Substitutions in a minibinder against an HTH LytTR-type domain-containing protein

The target was an HTH LytTR-type domain-containing protein from Eubacteriales, and the sequence used may represent one domain of it. The binding site combined a helix near its C terminus with neighboring strands and loops.

Target sequence: MKLTLEPQETTELEVIIRGDLNDPQVSQIIAALNAVRAISRLFLYREGKAYLCPVDDILYFEASGGKIFAHTARDMLETQYKLYELADMLRGSGFIQINKSVIVNAHRVLSVEPEFSGNYTAVLKDHNIRLTISRKYFKAFRDYVIKEL

Starting sequence of the 93-residue minibinder: GDEEELEKMKDLFLEAFFLVKGGVDNRAKIARIMREAAEEERRVEDPELKRLLRELYDILAAYRSISLKEARRRINSLKRKFIAFDDAFYARQ

Modelled complex:
């Protein structure tokens, strides 16, 4: 196996696998890369102060009033990332968007309950917090839990 | 159709998965999921879908009589079988 490191001015780290993609070693490399890509901590903000917060402590993100908040068991902290950036960054850490304004930590979900409306309710372990999984997002949420979580 | 049956089975599996993962002892919910799994098993024609639904039913039937660790092991094993079936189904389409 050959390793090449190429400095670039891009902000995005890129990994390229070239060779026989049927080689079982490819699957092992992808698994190791996925373990590395899982973001474990974020800087979050309250009253202009930065806090380094483990993502495992975050229950969900919520867009409200033009801002995006991370909800933990005890705190509500602001993030400077947009929802779509958080969804991309934290997909490997168990986070998935469940409606237009909410990304949930799927590891914190206790149950999923169907509603008459065609929506679903995600009930979290912590304080029985109830979040709506809208009909549009449900299939992606289900498939994420089954295939990626 | 077969795809619709697969989607329904995945929905039932999702509910069971969270119940087992969380260690929830909700008799009414367990009974409902088991009832729906049995109904779907009778309705679907694909033999592998029948086996997956039967296995889901059996996990929940044993749920209160086996350890939570064992229930979680079984539901994770079933998850891998769902993934394999789902991949094979769409490869044939």
């Amino acid at each position: 196996m050959k390793l090449t490191l190429e400095p670039q001015e891009t902000t995005e780290l890129e990994v390229i696998i070239r060779g026989d993609l049927n080689d079982p070693q490819v699957s092992q490399i992808i698994a190791a890369l996925n373990a590395v890509r899982a973001i474990s901590r974020l800087f979050l903000y309250r009253e202009g102060k930065a806090y380094l917060c483990p993502v495992d402590d975050i229950l969900y993100f919520e867009a409200s009033g033009g801002k995006i908040f991370a909800h933990t068991a005890r705190d509500m902290l602001e993030t400077q990332y947009k929802l779509y950036e958080l969804a991309d960054m934290l997909r490997g850490s168990g986070f998935i968007q469940i409606n237009k304004s909410v990304i949930v930590n799927a590891h914190r979900v206790l149950s999923v309950e169907p509603e008459f409306s065609g929506n679903y309710t995600a009930v979290l372990k912590d304080h029985n917090i109830r979040l709506t999984i809208s009909r549009k997002y449900f299939k992606a949420f289900r498939d994420y839990v089954i295939k990626e979580l | 159709g077969d795809e619709e049956e697969l989607e329904k089975m995945k929905d039932l599996f999702l509910e069971a998965f969270f119940l087992v993962k969380g260690g929830v002892d909700n008799r009414a919910k367990i009974a409902r999921i088991m009832r729906e799994a049995a109904e779907e098993e009778r309705r679907v024609e694909d033999p592998e879908l029948k086996r997956l639904l039967r296995e889901l039913y059996d996990i929940l039937a044993a749920y209160r009589s086996i350890s939570l660790k064992e229930a979680r092991r079984r539901i994770n094993s079933l998850k891998r079988k769902f993934i394999a079936f789902d991949d094979a189904f769409y490869a044939r389409q």

The target helix presented hydrophobic F138, F141, V145 and I146 among charged K139, R142, D143 and K147. Beside it lay the stretch from V109 to P114, along with Y120 and K125. The starting binder met this surface mainly through its first and fourth helices.

All structures and outcomes described here were computed, so the comparisons reflect predictions and not measured affinities. Each mutant was made from, and compared with, the parent sequence, meaning the best design up to that point. All substitutions were in the binder.

The first mutant carried K to W at position 10, and the predicted effect was strongly negative. In the first helix, K10 had rested against target R142 and I146 and formed a salt bridge with D143. Tryptophan kept the packing but lost the salt bridge, and binder I83 lost contact with target K147. New packing elsewhere, on target P114 and I146, did not compensate. The bulky ring may have fitted poorly, although the contacts did not establish a single cause. K10 was retained.

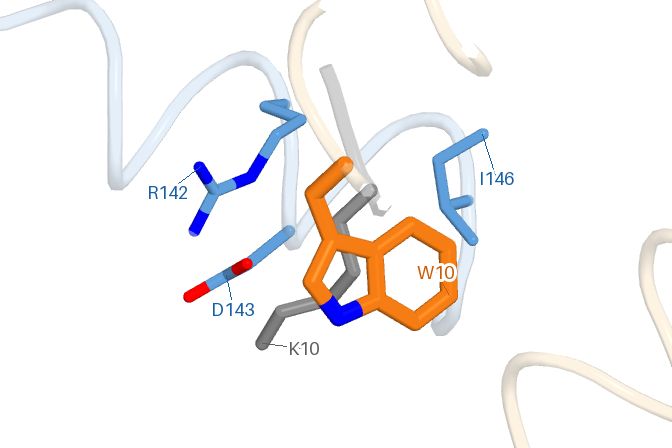
K to W at position 10, with the old side chain in gray, the new one in orange, and target R142, D143 and I146 in blue. Throughout, dashed lines are the polar contacts of just the one model drawn; the text follows the consensus of the predictions, so the two can differ.

The mutant with G to N at position 22 was expected to be a much stronger binder. Glycine, at the end of the first helix, had only grazed target L110. Asparagine packed against L110 and formed hydrogen bonds to the target backbone at V109 and L110, as well as to K125. Binder E7 also gained a backbone hydrogen bond with target R142. An amide can both donate and accept hydrogen bonds, which probably suited the exposed polar groups here. This mutant became the parent sequence.

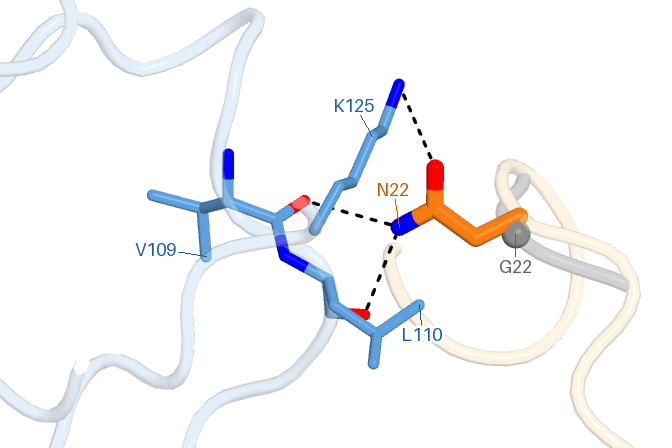
G to N at position 22 beside target V109, L110 and K125, with the old binder overlaid on the new pose.

For R to E at position 80, the predicted effect was neutral. From the fourth helix, arginine had hydrogen-bonded to target S27 and the backbone of target L21, outside the main site. Glutamate made no lasting contact, which suggested that those peripheral bonds contributed little. The substitution was not kept.

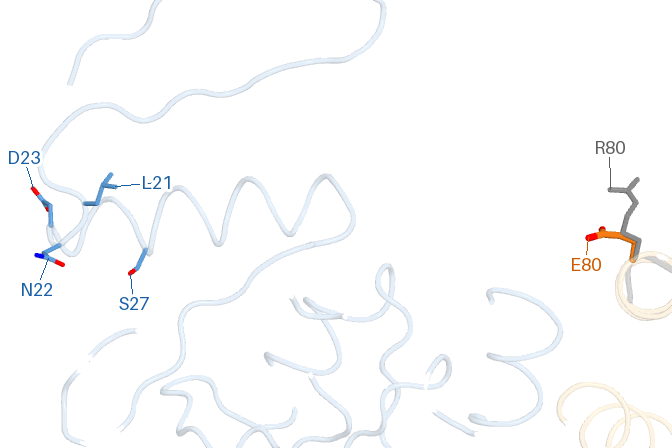
R to E at position 80, shown with target L21, N22, D23 and S27.

Substituting F to L at position 18 gave a better predicted binder. The phenylalanine, in the first helix, had contacted target V109, V112, F141 and V145, whereas leucine lay against the strand residues S111 and V112. Packing on target I146 was gained by binder L14 and lost by K10, and binder K21 no longer sat near the like charge of target K125. The smaller hydrophobic side chain may have let the helix settle more comfortably. This mutant became the parent sequence.

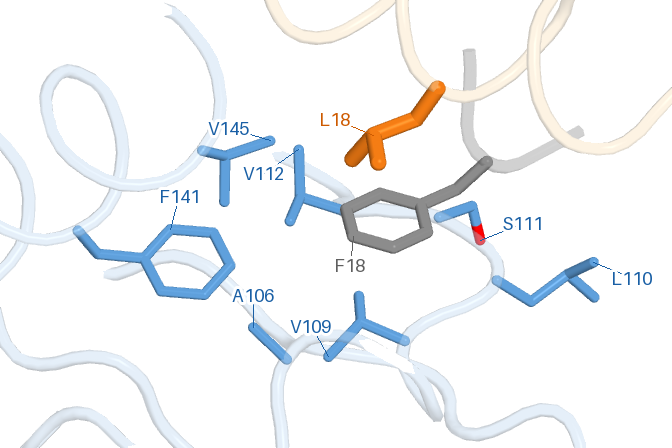
F to L at position 18 among target V109, S111, V112, F141 and V145.

The next mutant combined K to R at position 79 with F to L at position 82, and the predicted effect was positive. Both original residues, in the fourth helix, had packed against target I146. R79 instead hydrogen-bonded to the backbone of target V145 and I146, while L82 had no persistent contact. Binder K29 gained a salt bridge with target E113, and binder K10 replaced L14 against I146. Arginine plausibly suited the free carbonyls near the end of the target helix, but this mutant did not separate the two substitutions. Both entered the parent sequence.

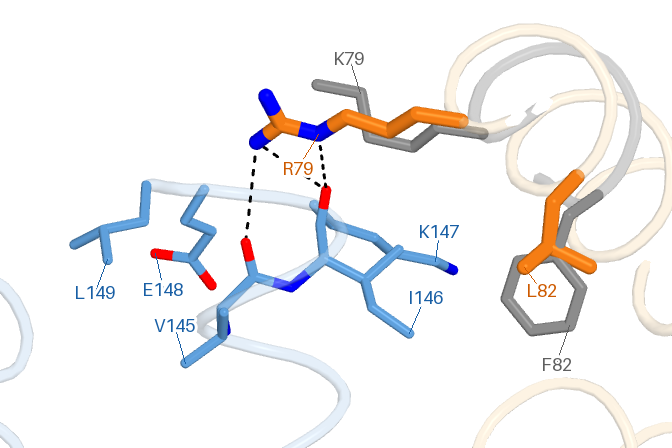
K to R at position 79 and F to L at position 82, with target residues V145 to L149.

Pairing E to D at position 7 with I to V at position 83 left predicted binding about the same. D7 preserved the salt bridges to target K139 and R142, and V83 still lay against target I146 and K147. Shorter side chains of similar chemistry apparently reached the same partners. Neither was carried forward.

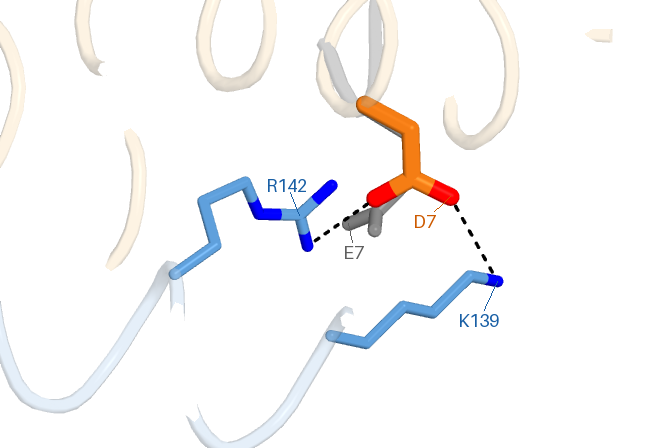
E to D at position 7 near target K139 and R142, with the old binder overlaid on the new pose.

With K to Y at position 10 and D to E at position 11, the mutant was expected to be a weaker binder. Y10 kept the packing on target R142 and I146 but lost the salt bridge to D143. E11 gave up the aspartate's salt bridge to R142 for packing and a hydrogen bond with target Y120. The pairing of binder K29 with target E113 also disappeared. The combined loss of charge pairs may have mattered, though neither substitution could be blamed alone. The parent sequence was retained.

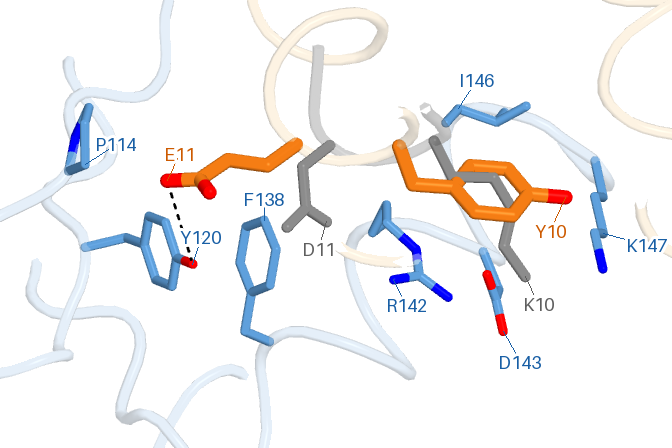
K to Y at position 10 and D to E at position 11, with target residues including Y120, R142, D143 and I146.

The substitution F to V at position 17 produced a comparable predicted binder. Phenylalanine in the first helix had rested on target V145, which the shorter valine scarcely reached. Binder D11 gained packing on target F138, and binder K29 lost its salt bridge. The aromatic ring appeared dispensable, but the substitution was not adopted.

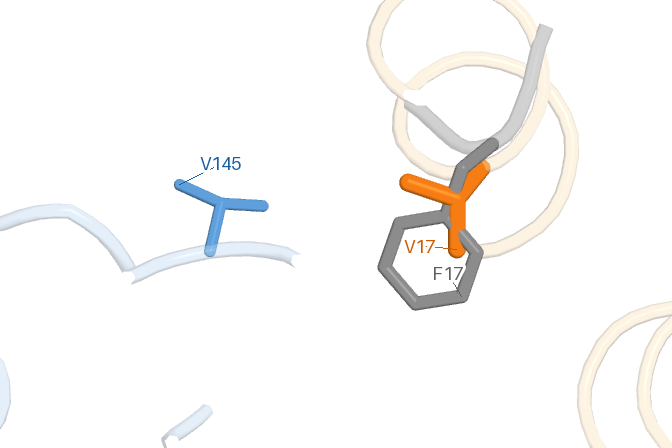
F to V at position 17, shown with target V145.

For F to P at position 13, the predicted effect was negative. Phenylalanine had packed against target I146, and proline made no stable contact. Binder F17 also lost target V145, and binder K29 lost its bonds to target V112 and E113. Proline lacks the backbone hydrogen needed for helical hydrogen bonding, so distortion of the first helix may have added to the lost packing. F13 was retained.

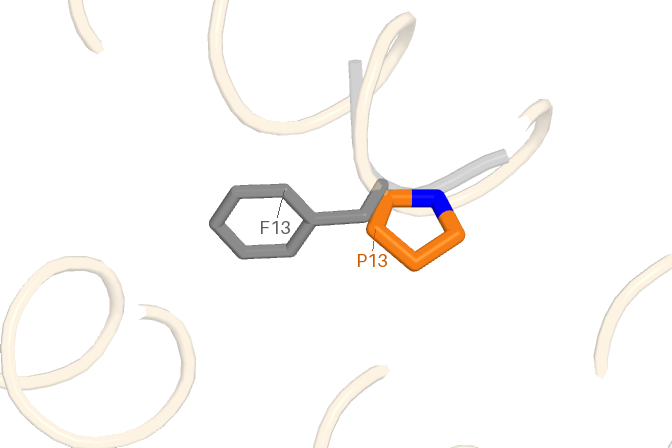
F to P at position 13, with the old binder overlaid on the new pose and no target residue near enough to draw.

Combining K to W at position 10 with D to Y at position 11 yielded a poorer predicted binder. Their salt bridges to target D143 and R142 were lost. W10 still lay against R142 and I146, and Y11 packed against target V112, Y120 and F138. The binder shifted on the target, and its L14 lost contact with target F141. The added aromatic packing seemingly did not offset these changes, and the pair was discarded.

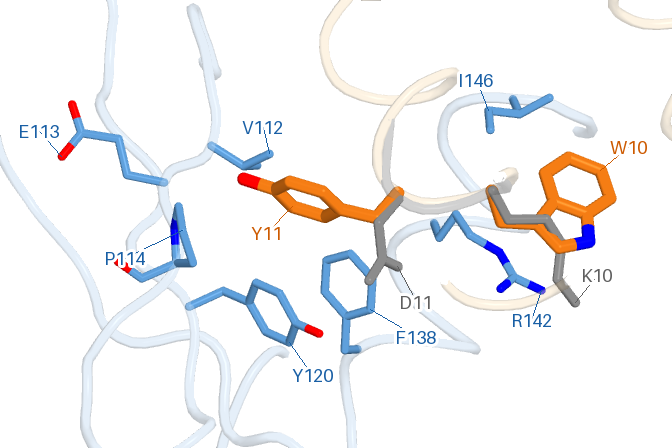
K to W at position 10 and D to Y at position 11 near target V112, Y120, F138, R142 and I146, with the old binder overlaid on the new pose.

A mutant with E to D at position 7 and V to Y at position 24 was expected to bind about as well as the parent sequence. D7 kept the salt bridges to target K139 and R142, though not the backbone hydrogen bond. In the loop after the first helix, Y24 maintained valine's contact with target L110 and extended to S111, while binder K29 lost its salt bridge. Neither substitution was kept.

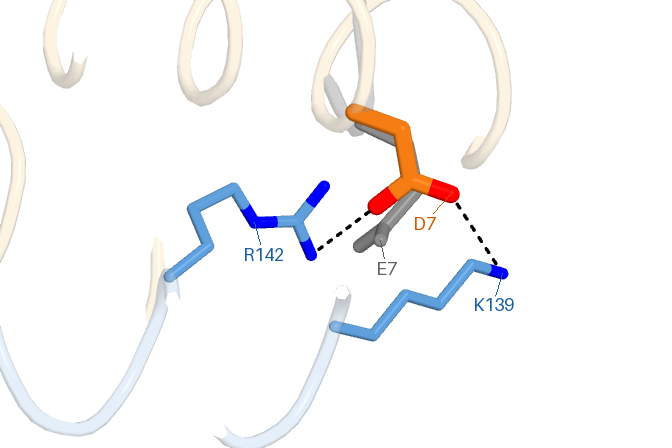
E to D at position 7, shown with target K139 and R142.

The predicted effect of V to L at position 24 was neutral. Leucine rested on target L110 as valine had, and binder R79 gained a hydrogen bond to the backbone of target L149. This loop position seemed to accept hydrophobic side chains of different sizes. V24 stayed in the parent sequence.

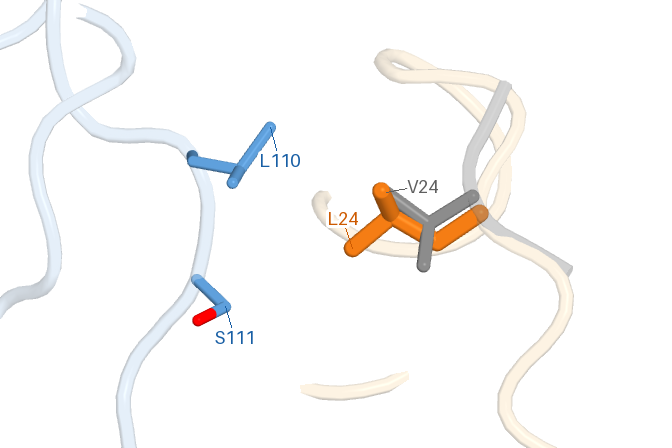
V to L at position 24 beside target L110 and S111.

Changing A to E at position 62 made no clear difference to predicted binding. Neither residue at this third-helix position held a contact with the target, which probably explained the tolerance. Binder R79 again reached the backbone of target L149 without evident benefit. The substitution was not carried forward.

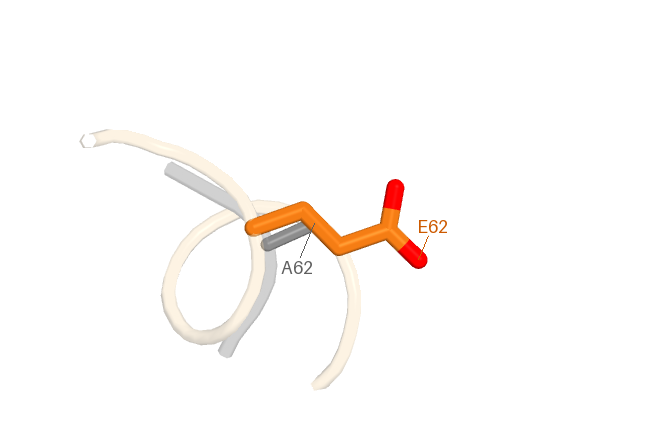
A to E at position 62, with no target residue near enough to draw.

Together, I to V at position 83 and D to R at position 87 gave a similar predicted binder. In the fourth helix, V83 kept contact with target K147 but not I146, and R87 lost the salt bridge that aspartate had made with K147. Binder R79 also lost its hydrogen bond to target I146. The contacts did not explain why these losses were tolerated. The parent sequence was unchanged.

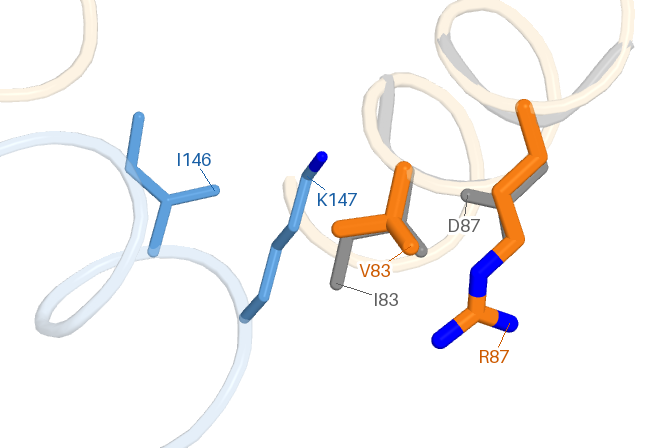
I to V at position 83 and D to R at position 87, with target I146 and K147.

The mutant carrying R to M at position 79 was expected to be a weaker binder. Methionine packed against target I146 but could not reproduce arginine's hydrogen bonds to the backbone of V145 and I146. Binder K10 and F13 also lost contact with I146, and binder K29 lost its hydrogen bond to target V112. This supported the inference that a hydrogen-bond donor suited the end of the target helix better than a nonpolar side chain. R79 was retained.

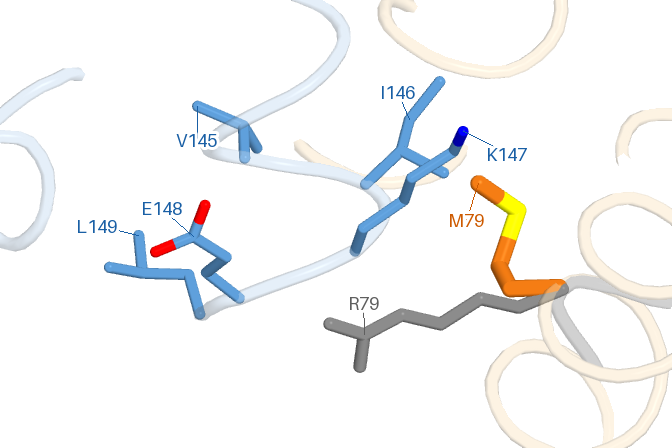
R to M at position 79, with target residues V145 to L149.

For K to Y at position 10 with D to Y at position 86, the predicted effect was neutral. Y10 kept the packing on target R142 and I146 without the salt bridge to D143. Y86 exchanged aspartate's packing and salt bridge with target K147 for a hydrogen bond to R142. The D143 salt bridge therefore appeared dispensable in this setting, hinting that position 11 contributed to the earlier decline with Y10 and E11. The pair was not adopted.

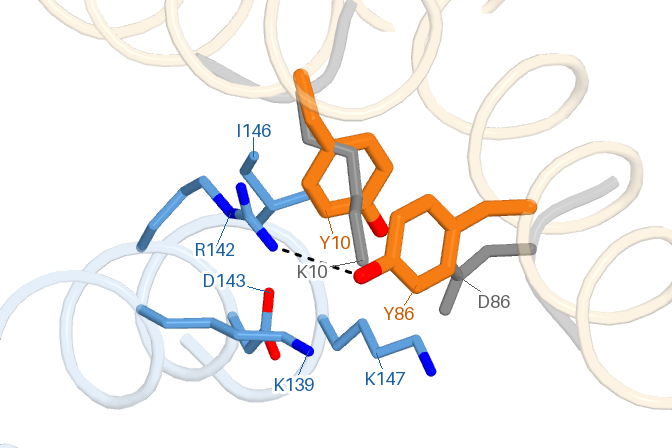
K to Y at position 10 and D to Y at position 86, with target K139, R142, D143, I146 and K147.

With L to I at position 14, predicted binding was essentially unchanged. Leucine, in the middle of the first helix, had touched target V112, F138, F141, R142 and V145, whereas isoleucine reached only R142 and V145. New packing of binder K29 on target E113 and binder R32 on target P114 may have compensated. L14 was retained.

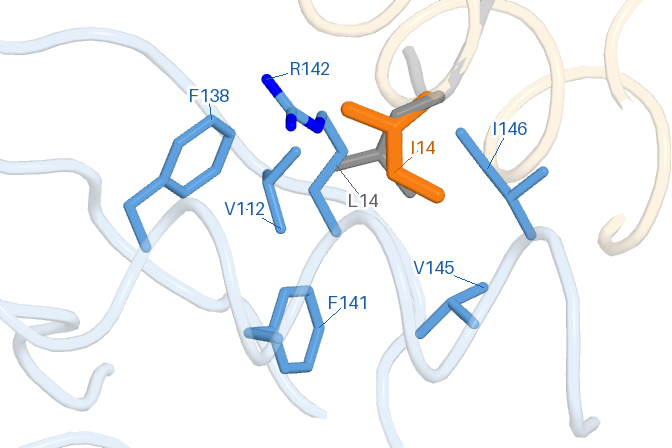
L to I at position 14 among target V112, F138, F141, R142, V145 and I146.

The substitution D to E at position 86 resulted in a comparable predicted binder. Glutamate kept the salt bridge to target K147 but lost the packing there and approached the like charge of target D143. Binder K29 and D87 also lost their salt bridges, apparently at little cost. The parent sequence was kept.

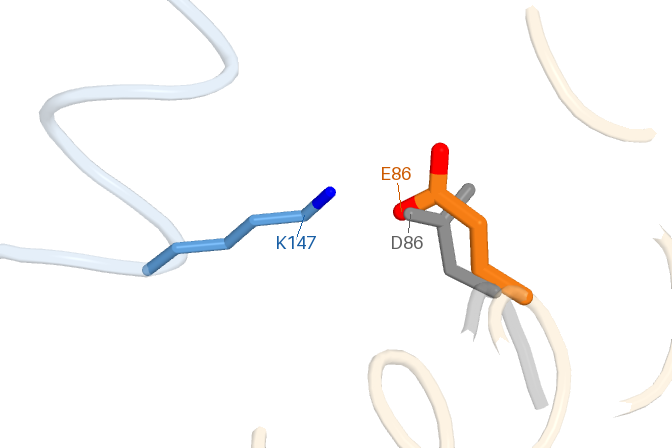
D to E at position 86 beside target K147.

The best design overall carried G to N at position 22, F to L at position 18, K to R at position 79 and F to L at position 82. It was expected to be a much stronger binder than the starting design, and its interface was predicted with confidence.

Final sequence: GDEEELEKMKDLFLEAFLLVKNGVDNRAKIARIMREAAEEERRVEDPELKRLLRELYDILAAYRSISLKEARRRINSLRRKLIAFDDAFYARQ

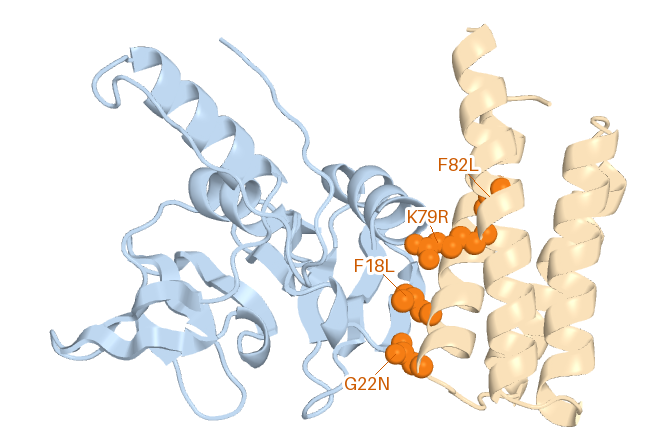
The final complex, with the target in pale blue, the binder in pale orange, and side chains that differ from the start as orange spheres.

Against this target, the predictions favored a hydrophobic helix face flanked by hydrogen bonds to the target backbone. Binder F13, L14, F17 and L18 covered the surface from target V112 to I146, with leucine preferred over phenylalanine at position 18. Asparagine at position 22, bonding to target V109, L110 and K125, gave the largest predicted gain, and arginine was preferred over methionine at position 79. Acidic residues at binder positions 7 and 11 paired with target R142, with either acid accepted at position 7. Positions 14, 17, 24, 62, 80, 83, 86 and 87 tolerated the substitutions tried without improving. The predictions disfavored tryptophan at position 10, replacing K10 and D11 together, and proline at position 13 within the main binding helix.